# Shaping a minibinder against an FAD-binding oxidoreductase

The target is an FAD-binding oxidoreductase from Colwelliaceae, possibly just one domain of it. Its site combines a largely hydrophobic helical surface with neighbouring loops.

Target sequence: MIVICITLWFFNFSLFDRNTLTPFISDGCSMFPDGTIKQKELWLNCCIQHDYEYWQGGTYQQKVASDQALKICVTDVGQPEIAALMMTGVSVGGTAYLPTKFRWGYGWPYPRLYGALSIEEQKKVKALQPLTLNNAID

Starting minibinder, 74 residues: QRRERLKGMSAEQLSDEIYFLMEQLLATTDPARKKRLIDEAKDAIKALADHPDAGPAMIRKRTGFHEIVVEKVQ

This is the structural model for those sequences.
Amino acid sequence: MIVICITLWFFNFSLFDRNTLTPFISDGCSMFPDGTIKQKELWLNCCIQHDYEYWQGGTYQQKVASDQALKICVTDVGQPEIAALMMTGVSVGGTAYLPTKFRWGYGWPYPRLYGALSIEEQKKVKALQPLTLNNAID
Amino acid sequence: QRRERLKGMSAEQLSDEIYFLMEQLLATTDPARKKRLIDEAKDAIKALADHPDAGPAMIRKRTGFHEIVVEKVQ
């Protein structure tokens, strides 16, 4: 009786609550343009790389590093004001605690807290990451 | 006044407002106008983040940005 109940409970979690990672897809710069009118994708790659980090998630320190890398990337193409606005957006909308498509760790089921990826989670990331980030633009 | 206008906007209108403000920001070299546009854009971003429909609207807006990019490339 107890062994059967434990087995059914454990089996039920395995079927319905598995920590499943969706394949990486990026919509580019979600709240922001991807570039200027003349160079429509000028900082698109900055956003795609940032989305790749957000998709897999990780520690809060990794989120901070990812957001700083976005700022540097957009600043390096000559747009420090756009970079500053993006930093405002990710600071208010990118938290792991909101169930948005912009949240840190968005490839995993919500809720997803800050924390290092386990070895099994790292295997899932490798299995579902694109060959190039451009192949994941939706 | 600006705060009340932003509160009355849908999440989609706020996203469009942010896009419009960023285009104006890119078009100007005047430092004083840049500062005003940055301040307006920050207020719109915070309003969108606080909007009750922000989750669903952000999902729809991501689809909208994708459609816009696909349209302009085609």

At the outset, the binder's helix 2 lies against the target's loop residues Phe32, Pro33 and Thr36 and reaches Ile82. Helix 3 follows the target helix from Glu81 through Leu85 and Thr88 to Val92, with binder Lys34 forming a salt bridge to Glu81.

All structures and outcomes here are model predictions, so experiments might show something different. Each round makes one or more swaps in the parent sequence, the best binder so far.

## Helix 2 and outlying positions

Is the A54N variant a gain, a loss or neutral for predicted binding?

Neutral. Binder Ala54 sits in a loop with no lasting target contact, which may be why a polar amide matters little. The variant cannot be placed reliably, and the parent sequence stands.

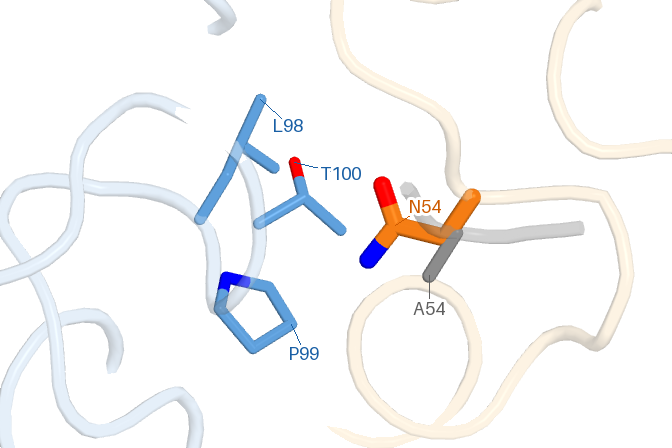
A54N beside target Leu98, Pro99 and Thr100, with the old side chain gray, the new one orange and target residues blue. These views use one predicted model apiece and draw its polar contacts as dashes; some don't hold up in repeat predictions, and the text doesn't count them.

If you try Y19L with K72L, what would you expect for modelled binding?

A decline. Binder Tyr19 rests on target Pro33, while Lys72 in helix 5 has no regular partner. Aromatic rings stack well on proline, so losing the ring may be the cost, but the new pose is uncertain and neither swap is tested alone. Both are dropped.

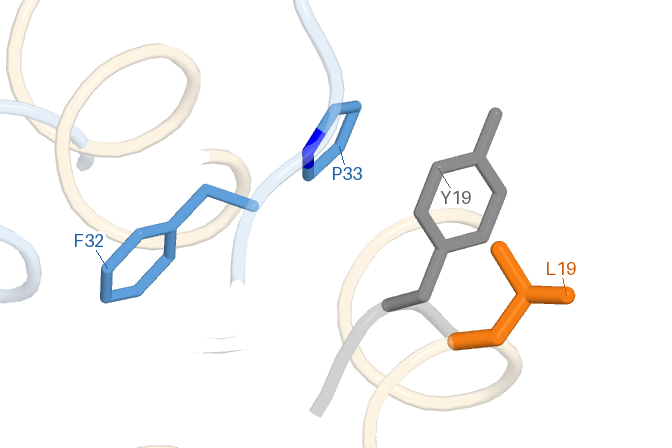
Y19L laid onto the earlier design's pose, with target Phe32 and Pro33.

Consider L26F. Does it raise, lower or preserve predicted binding?

It lowers it, so leucine stays. Binder Leu26 fits among target Thr36, Trp43 and Ile82. A rigid ring may be too bulky there, although no dependable pose shows this.

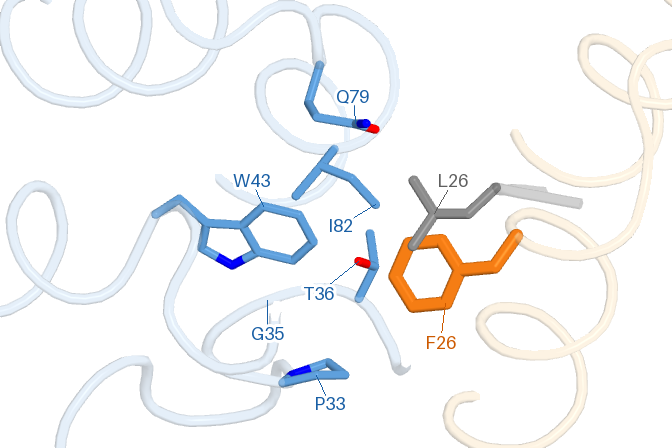
L26F among target residues including Thr36, Trp43, Gln79 and Ile82.

What is the computed effect of S15F on binding?

Positive. Binder Ser15 has no stable contact, whereas phenylalanine lies against target Met31, Phe32 and Pro33, plausibly covering a greasy patch that serine cannot. The binder shifts: its Tyr19 now touches target Thr36 and hydrogen-bonds to the backbone of Thr36 and Ile37, while its Leu26 leaves target Trp43. S15F enters the parent sequence.

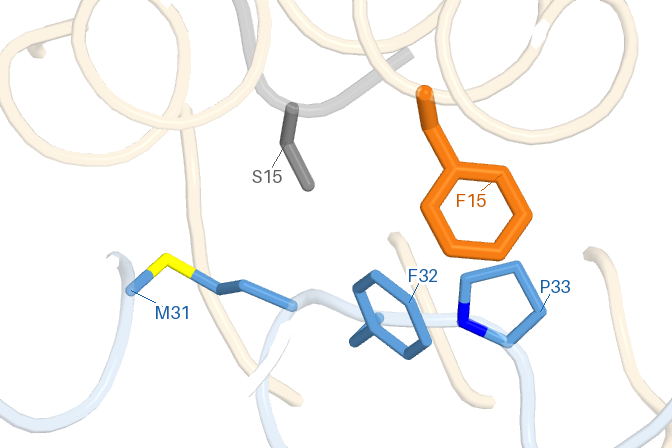
S15F with target Met31, Phe32 and Pro33.

Would you label F15S, Y19L and E71Q together a predicted gain, loss or neutral?

Neutral. Binder Ser15 gives up the hydrophobic patch, and Leu19 keeps only target Pro33, losing the backbone hydrogen bonds. Position 71 makes no steady contact either way. The contacts do not explain why these losses cost so little, though the variant sits in a different pose. The parent sequence is unchanged.

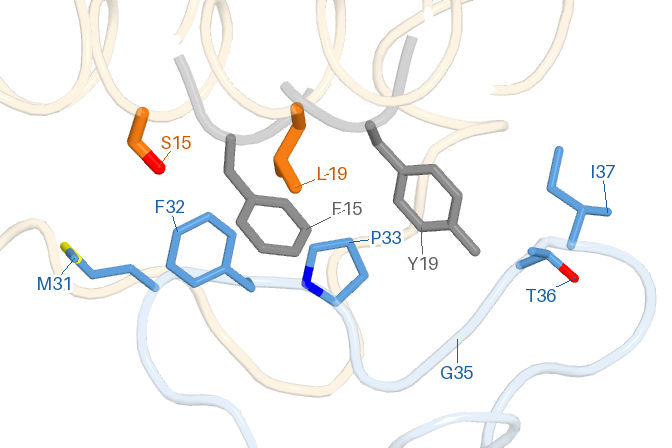
Y19L and F15S with target Met31 to Pro33 and Gly35 to Ile37.

## Along helices 2 and 3

If you try I38Y, what outcome would you anticipate for predicted binding?

Essentially no change, so it is not kept. In helix 3, binder Ile38 touches target Glu81, while tyrosine reaches Ala84 and Leu85 instead. As the pose shifts, binder Tyr19 loses its bond to target Thr36, and binder Lys42 leaves target Thr88. Gains and losses may cancel.

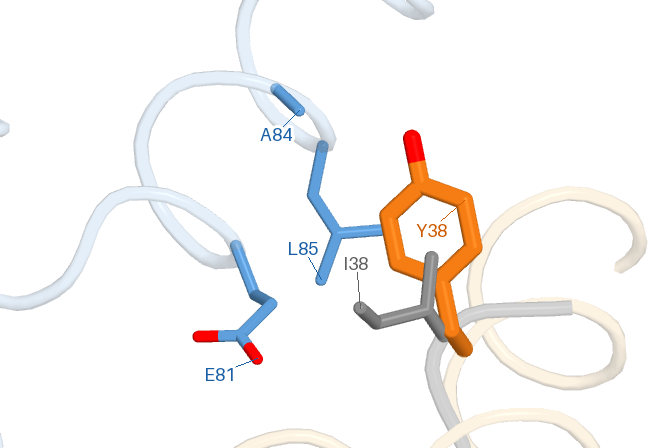
I38Y with target Glu81, Ala84 and Leu85.

Consider K42L with I45V. Do they raise, lower or preserve modelled binding?

They lower it. In the parent sequence, Lys42 leans on target Thr88, and Ile45 meets target Phe32, Leu85 and Thr88. Valine may underfill that space, or leucine may be a poor substitute for lysine's long, flexible chain. The variant's placement is unclear, and either swap could be responsible. Neither is kept.

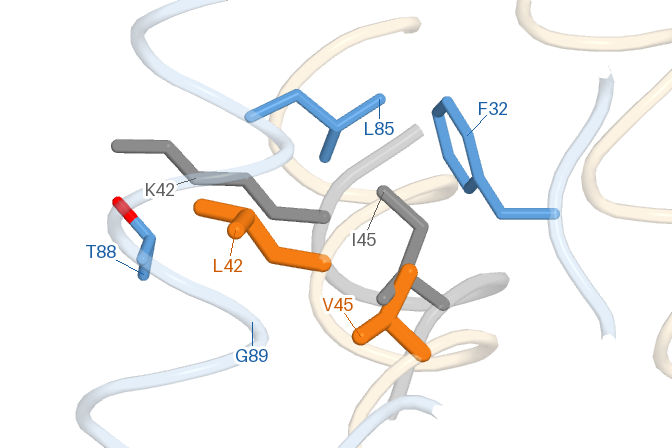
I45V and K42L with target Phe32, Leu85, Thr88 and Gly89.

What is the effect of E23V on predicted binding?

Strongly negative. Binder Glu23, in helix 2, rests against target Ile37 and hydrogen-bonds to its backbone. Valine's short side chain cannot make that bond and is less suited to a helix. Both are plausible causes, though the variant has no trustworthy pose. Glu23 stays.

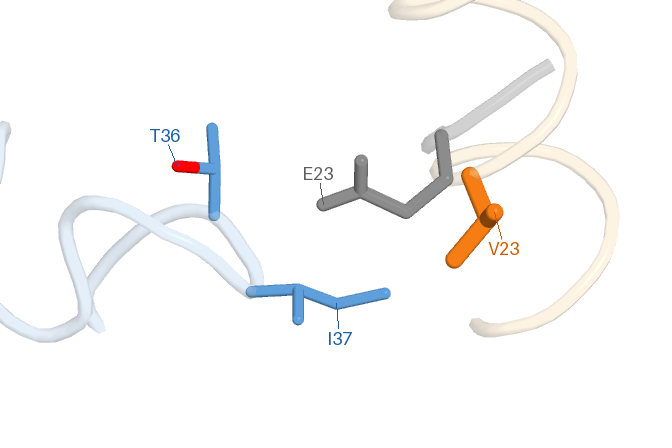
E23V with target Thr36 and Ile37.

Is I38M a gain, a loss or neutral for computed binding?

A gain. Methionine keeps isoleucine's contact with target Glu81 and adds Leu85 as the pose adjusts. Its flexible, unbranched chain seems able to span both, where isoleucine and tyrosine each miss one. I38M joins the parent sequence.

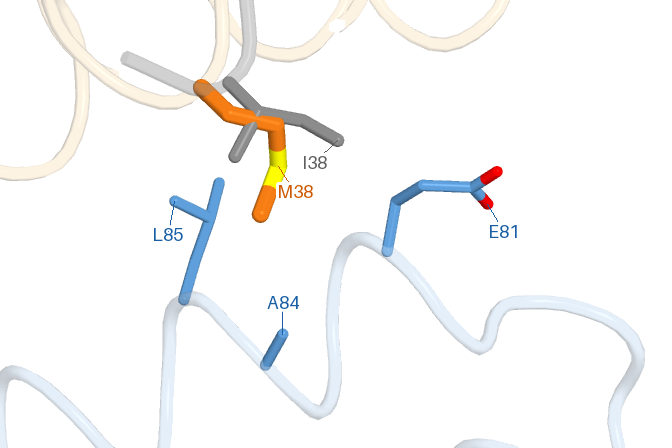
I38M with target Glu81, Ala84 and Leu85.

## A binder loop and the central helices

If you try T63D, what would you expect for predicted binding?

Essentially no change. Neither threonine nor aspartate engages the target from this binder loop, so the added charge probably faces solvent. The pose shifts, but the parent sequence keeps Thr63.

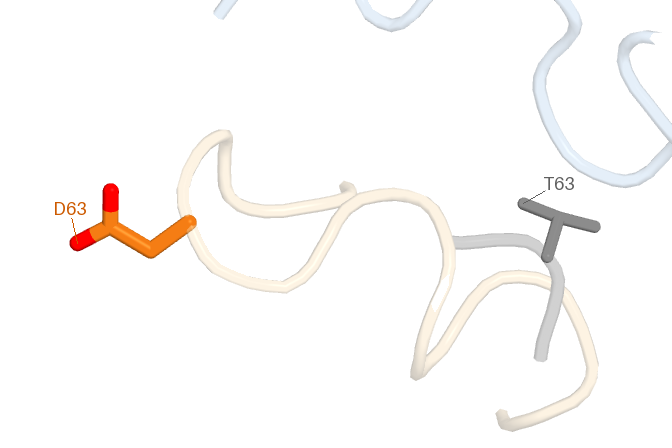
T63D with the old binder laid onto the new pose and no target residue near enough to draw.

Consider Y19F with K42P. Do they raise, lower or preserve predicted binding?

They lower it sharply, and both are discarded. Binder Tyr19 touches target Pro33 and Ile37 and bonds to the Ile37 backbone, and phenylalanine lacks its hydroxyl. Proline replaces the lysine lying on target Thr88 and may disrupt helix 3. Either could do the damage, and no clear pose emerges.

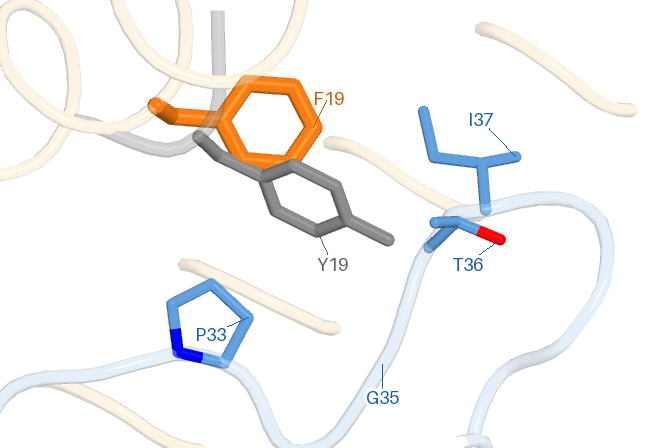
Y19F with target Pro33, Gly35, Thr36 and Ile37.

What is the modelled effect of L25F on binding?

Strongly negative. Binder Leu25, in helix 2, sits against target Glu81, the salt-bridge partner of binder Lys34. A ring might crowd this corner, but without a reliable pose that remains an inference. Leu25 stays.

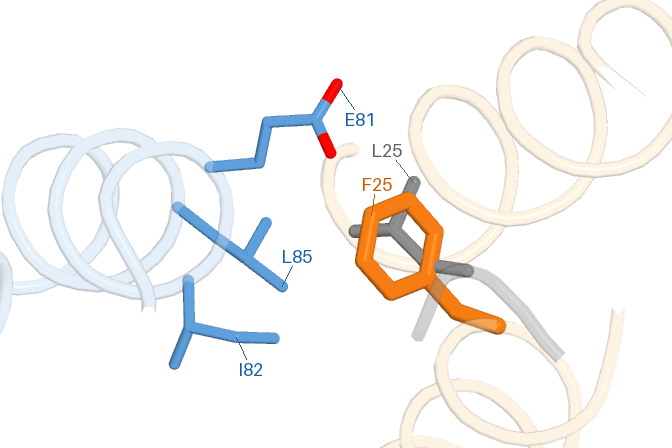
L25F with target Glu81, Ile82 and Leu85.

## Around helices 4 and 5

Would you label F65H a gain, a loss or neutral for predicted binding?

Neutral. In helix 5, binder Phe65 touches target Asp34 and Leu44. In a shifted pose, histidine instead meets target Lys40 and hydrogen-bonds to its backbone. This looks like an even trade, and the swap is not adopted.

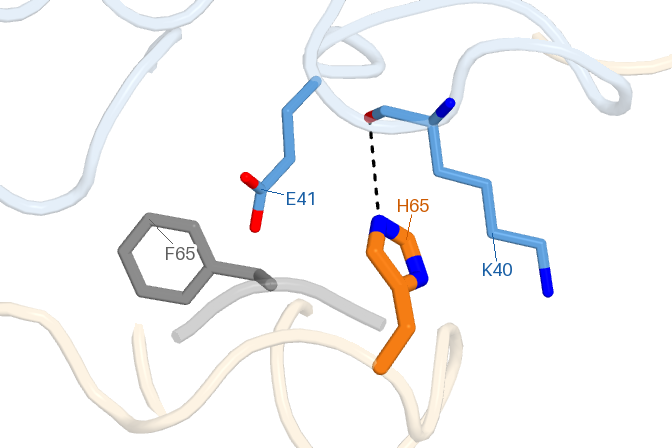
F65H with target Lys40 and Glu41, the old binder laid onto the new pose.

If you try F20I, F65Y and V70A together, what would you anticipate for computed binding?

An improvement. Binder position 20 has no persistent contact before or after, and Tyr65 loses those that Phe65 makes. The pose shifts, however: Ala70 touches target Ile37, which Val70 does not, and binder His66 meets target Lys40. Helix 5 may settle better against the loop, but no single swap can be credited. All three enter the parent sequence.

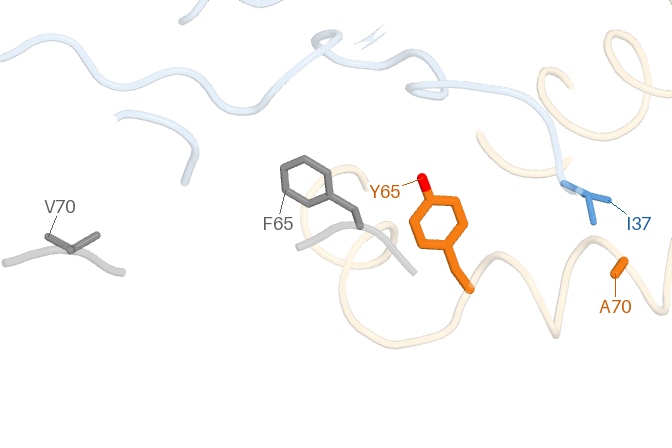
F65Y and V70A with target Ile37, the old binder laid onto the new pose.

Consider K61A. Does it raise, lower or preserve predicted binding?

It lowers it, so lysine stays. Neither residue holds a target contact from this spot in helix 4, and binder Arg62 even gains a hydrogen bond to the backbone of target Asp27. The contacts leave this decline unexplained.

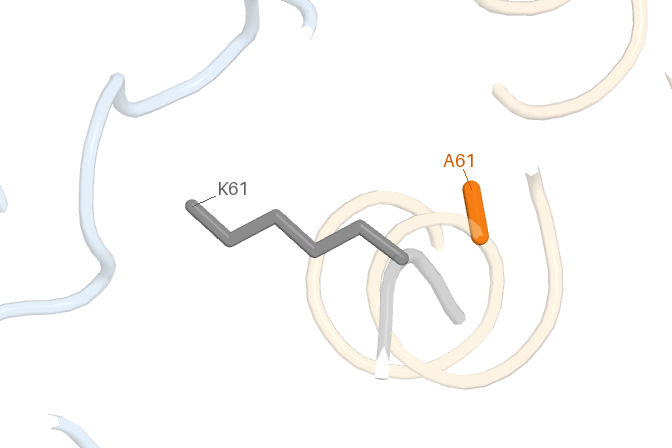
K61A with the old binder laid onto the new pose and no target residue within drawing range.

## Facing target Phe32 and Leu85

What is the effect of M22I with R62H on modelled binding?

Positive. Like Met22, binder Ile22 touches target Phe32, Pro33 and Ile82, but it trades Trp43 for Leu85. Loop position 62 has no steady partner in either form. Binder Tyr19 gains hydrogen bonds to the backbone of target Gly35 and Thr36, and binder Ile59 reaches target Met31. Compact isoleucine may seat helix 2 better, though its share is not isolated. Both swaps are carried forward.

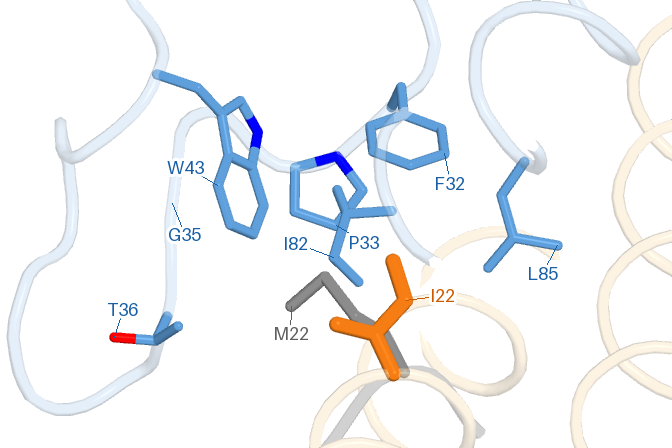
M22I with target residues including Phe32, Pro33, Trp43, Ile82 and Leu85.

Is I45Y a gain, a loss or neutral for predicted binding?

A large loss. Tyrosine keeps isoleucine's contacts with target Phe32 and Leu85, loses Thr88 and adds Met31 and Gly89. Binder Tyr19 gains a bond to the backbone of target Ile37, but binder Glu23 and Ile59 part from target Thr36 and Met31, respectively. The large, polar-tipped ring may wedge the surfaces apart. Ile45 stays.

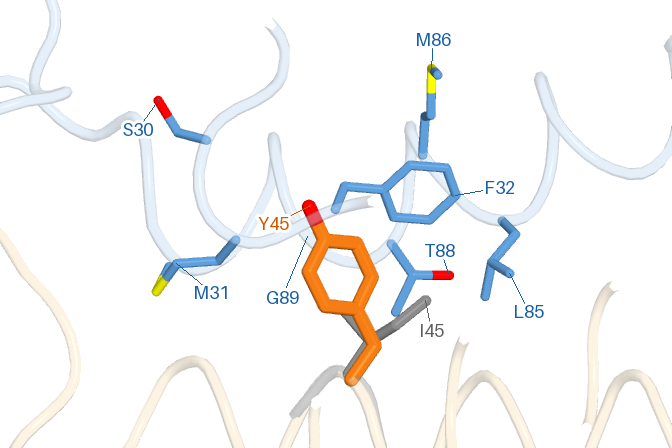
I45Y with target residues including Met31, Phe32, Leu85, Thr88 and Gly89.

## The whole interface

The best design carries S15F, F20I, M22I, I38M, R62H, F65Y and V70A. It is predicted to bind far better than the start, and its interface is modelled with confidence.

Final sequence: QRRERLKGMSAEQLFDEIYILIEQLLATTDPARKKRLMDEAKDAIKALADHPDAGPAMIRKHTGYHEIVAEKVQ

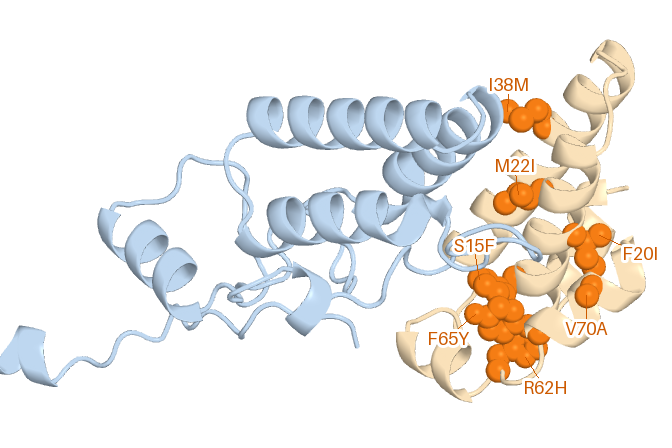
The final complex, with the target pale blue, the binder pale orange and side chains that differ from the start as orange spheres.

Along the target's loop, the predictions favor an aromatic ring at binder position 15 to cover Met31, Phe32 and Pro33. They also favor binder Tyr19 and Glu23, which hydrogen-bond to the target backbone from Gly35 to Ile37. One differently posed variant does about as well without Phe15 and Tyr19, so those two may not be indispensable.

Against the target's helix, the predictions favor medium-sized aliphatic side chains on the binder: isoleucine at 22 and 45, leucine at 25 and 26, and flexible methionine at 38. Binder Lys34 pairs with target Glu81, and binder Lys42 lies along target Leu85 and Thr88.

They disfavor aromatic rings at binder positions 25, 26 and 45, valine at 23 and alanine at 61. Leucine or proline at 42, valine at 45 and phenylalanine at 19 are also suspect, though each appears only alongside another swap.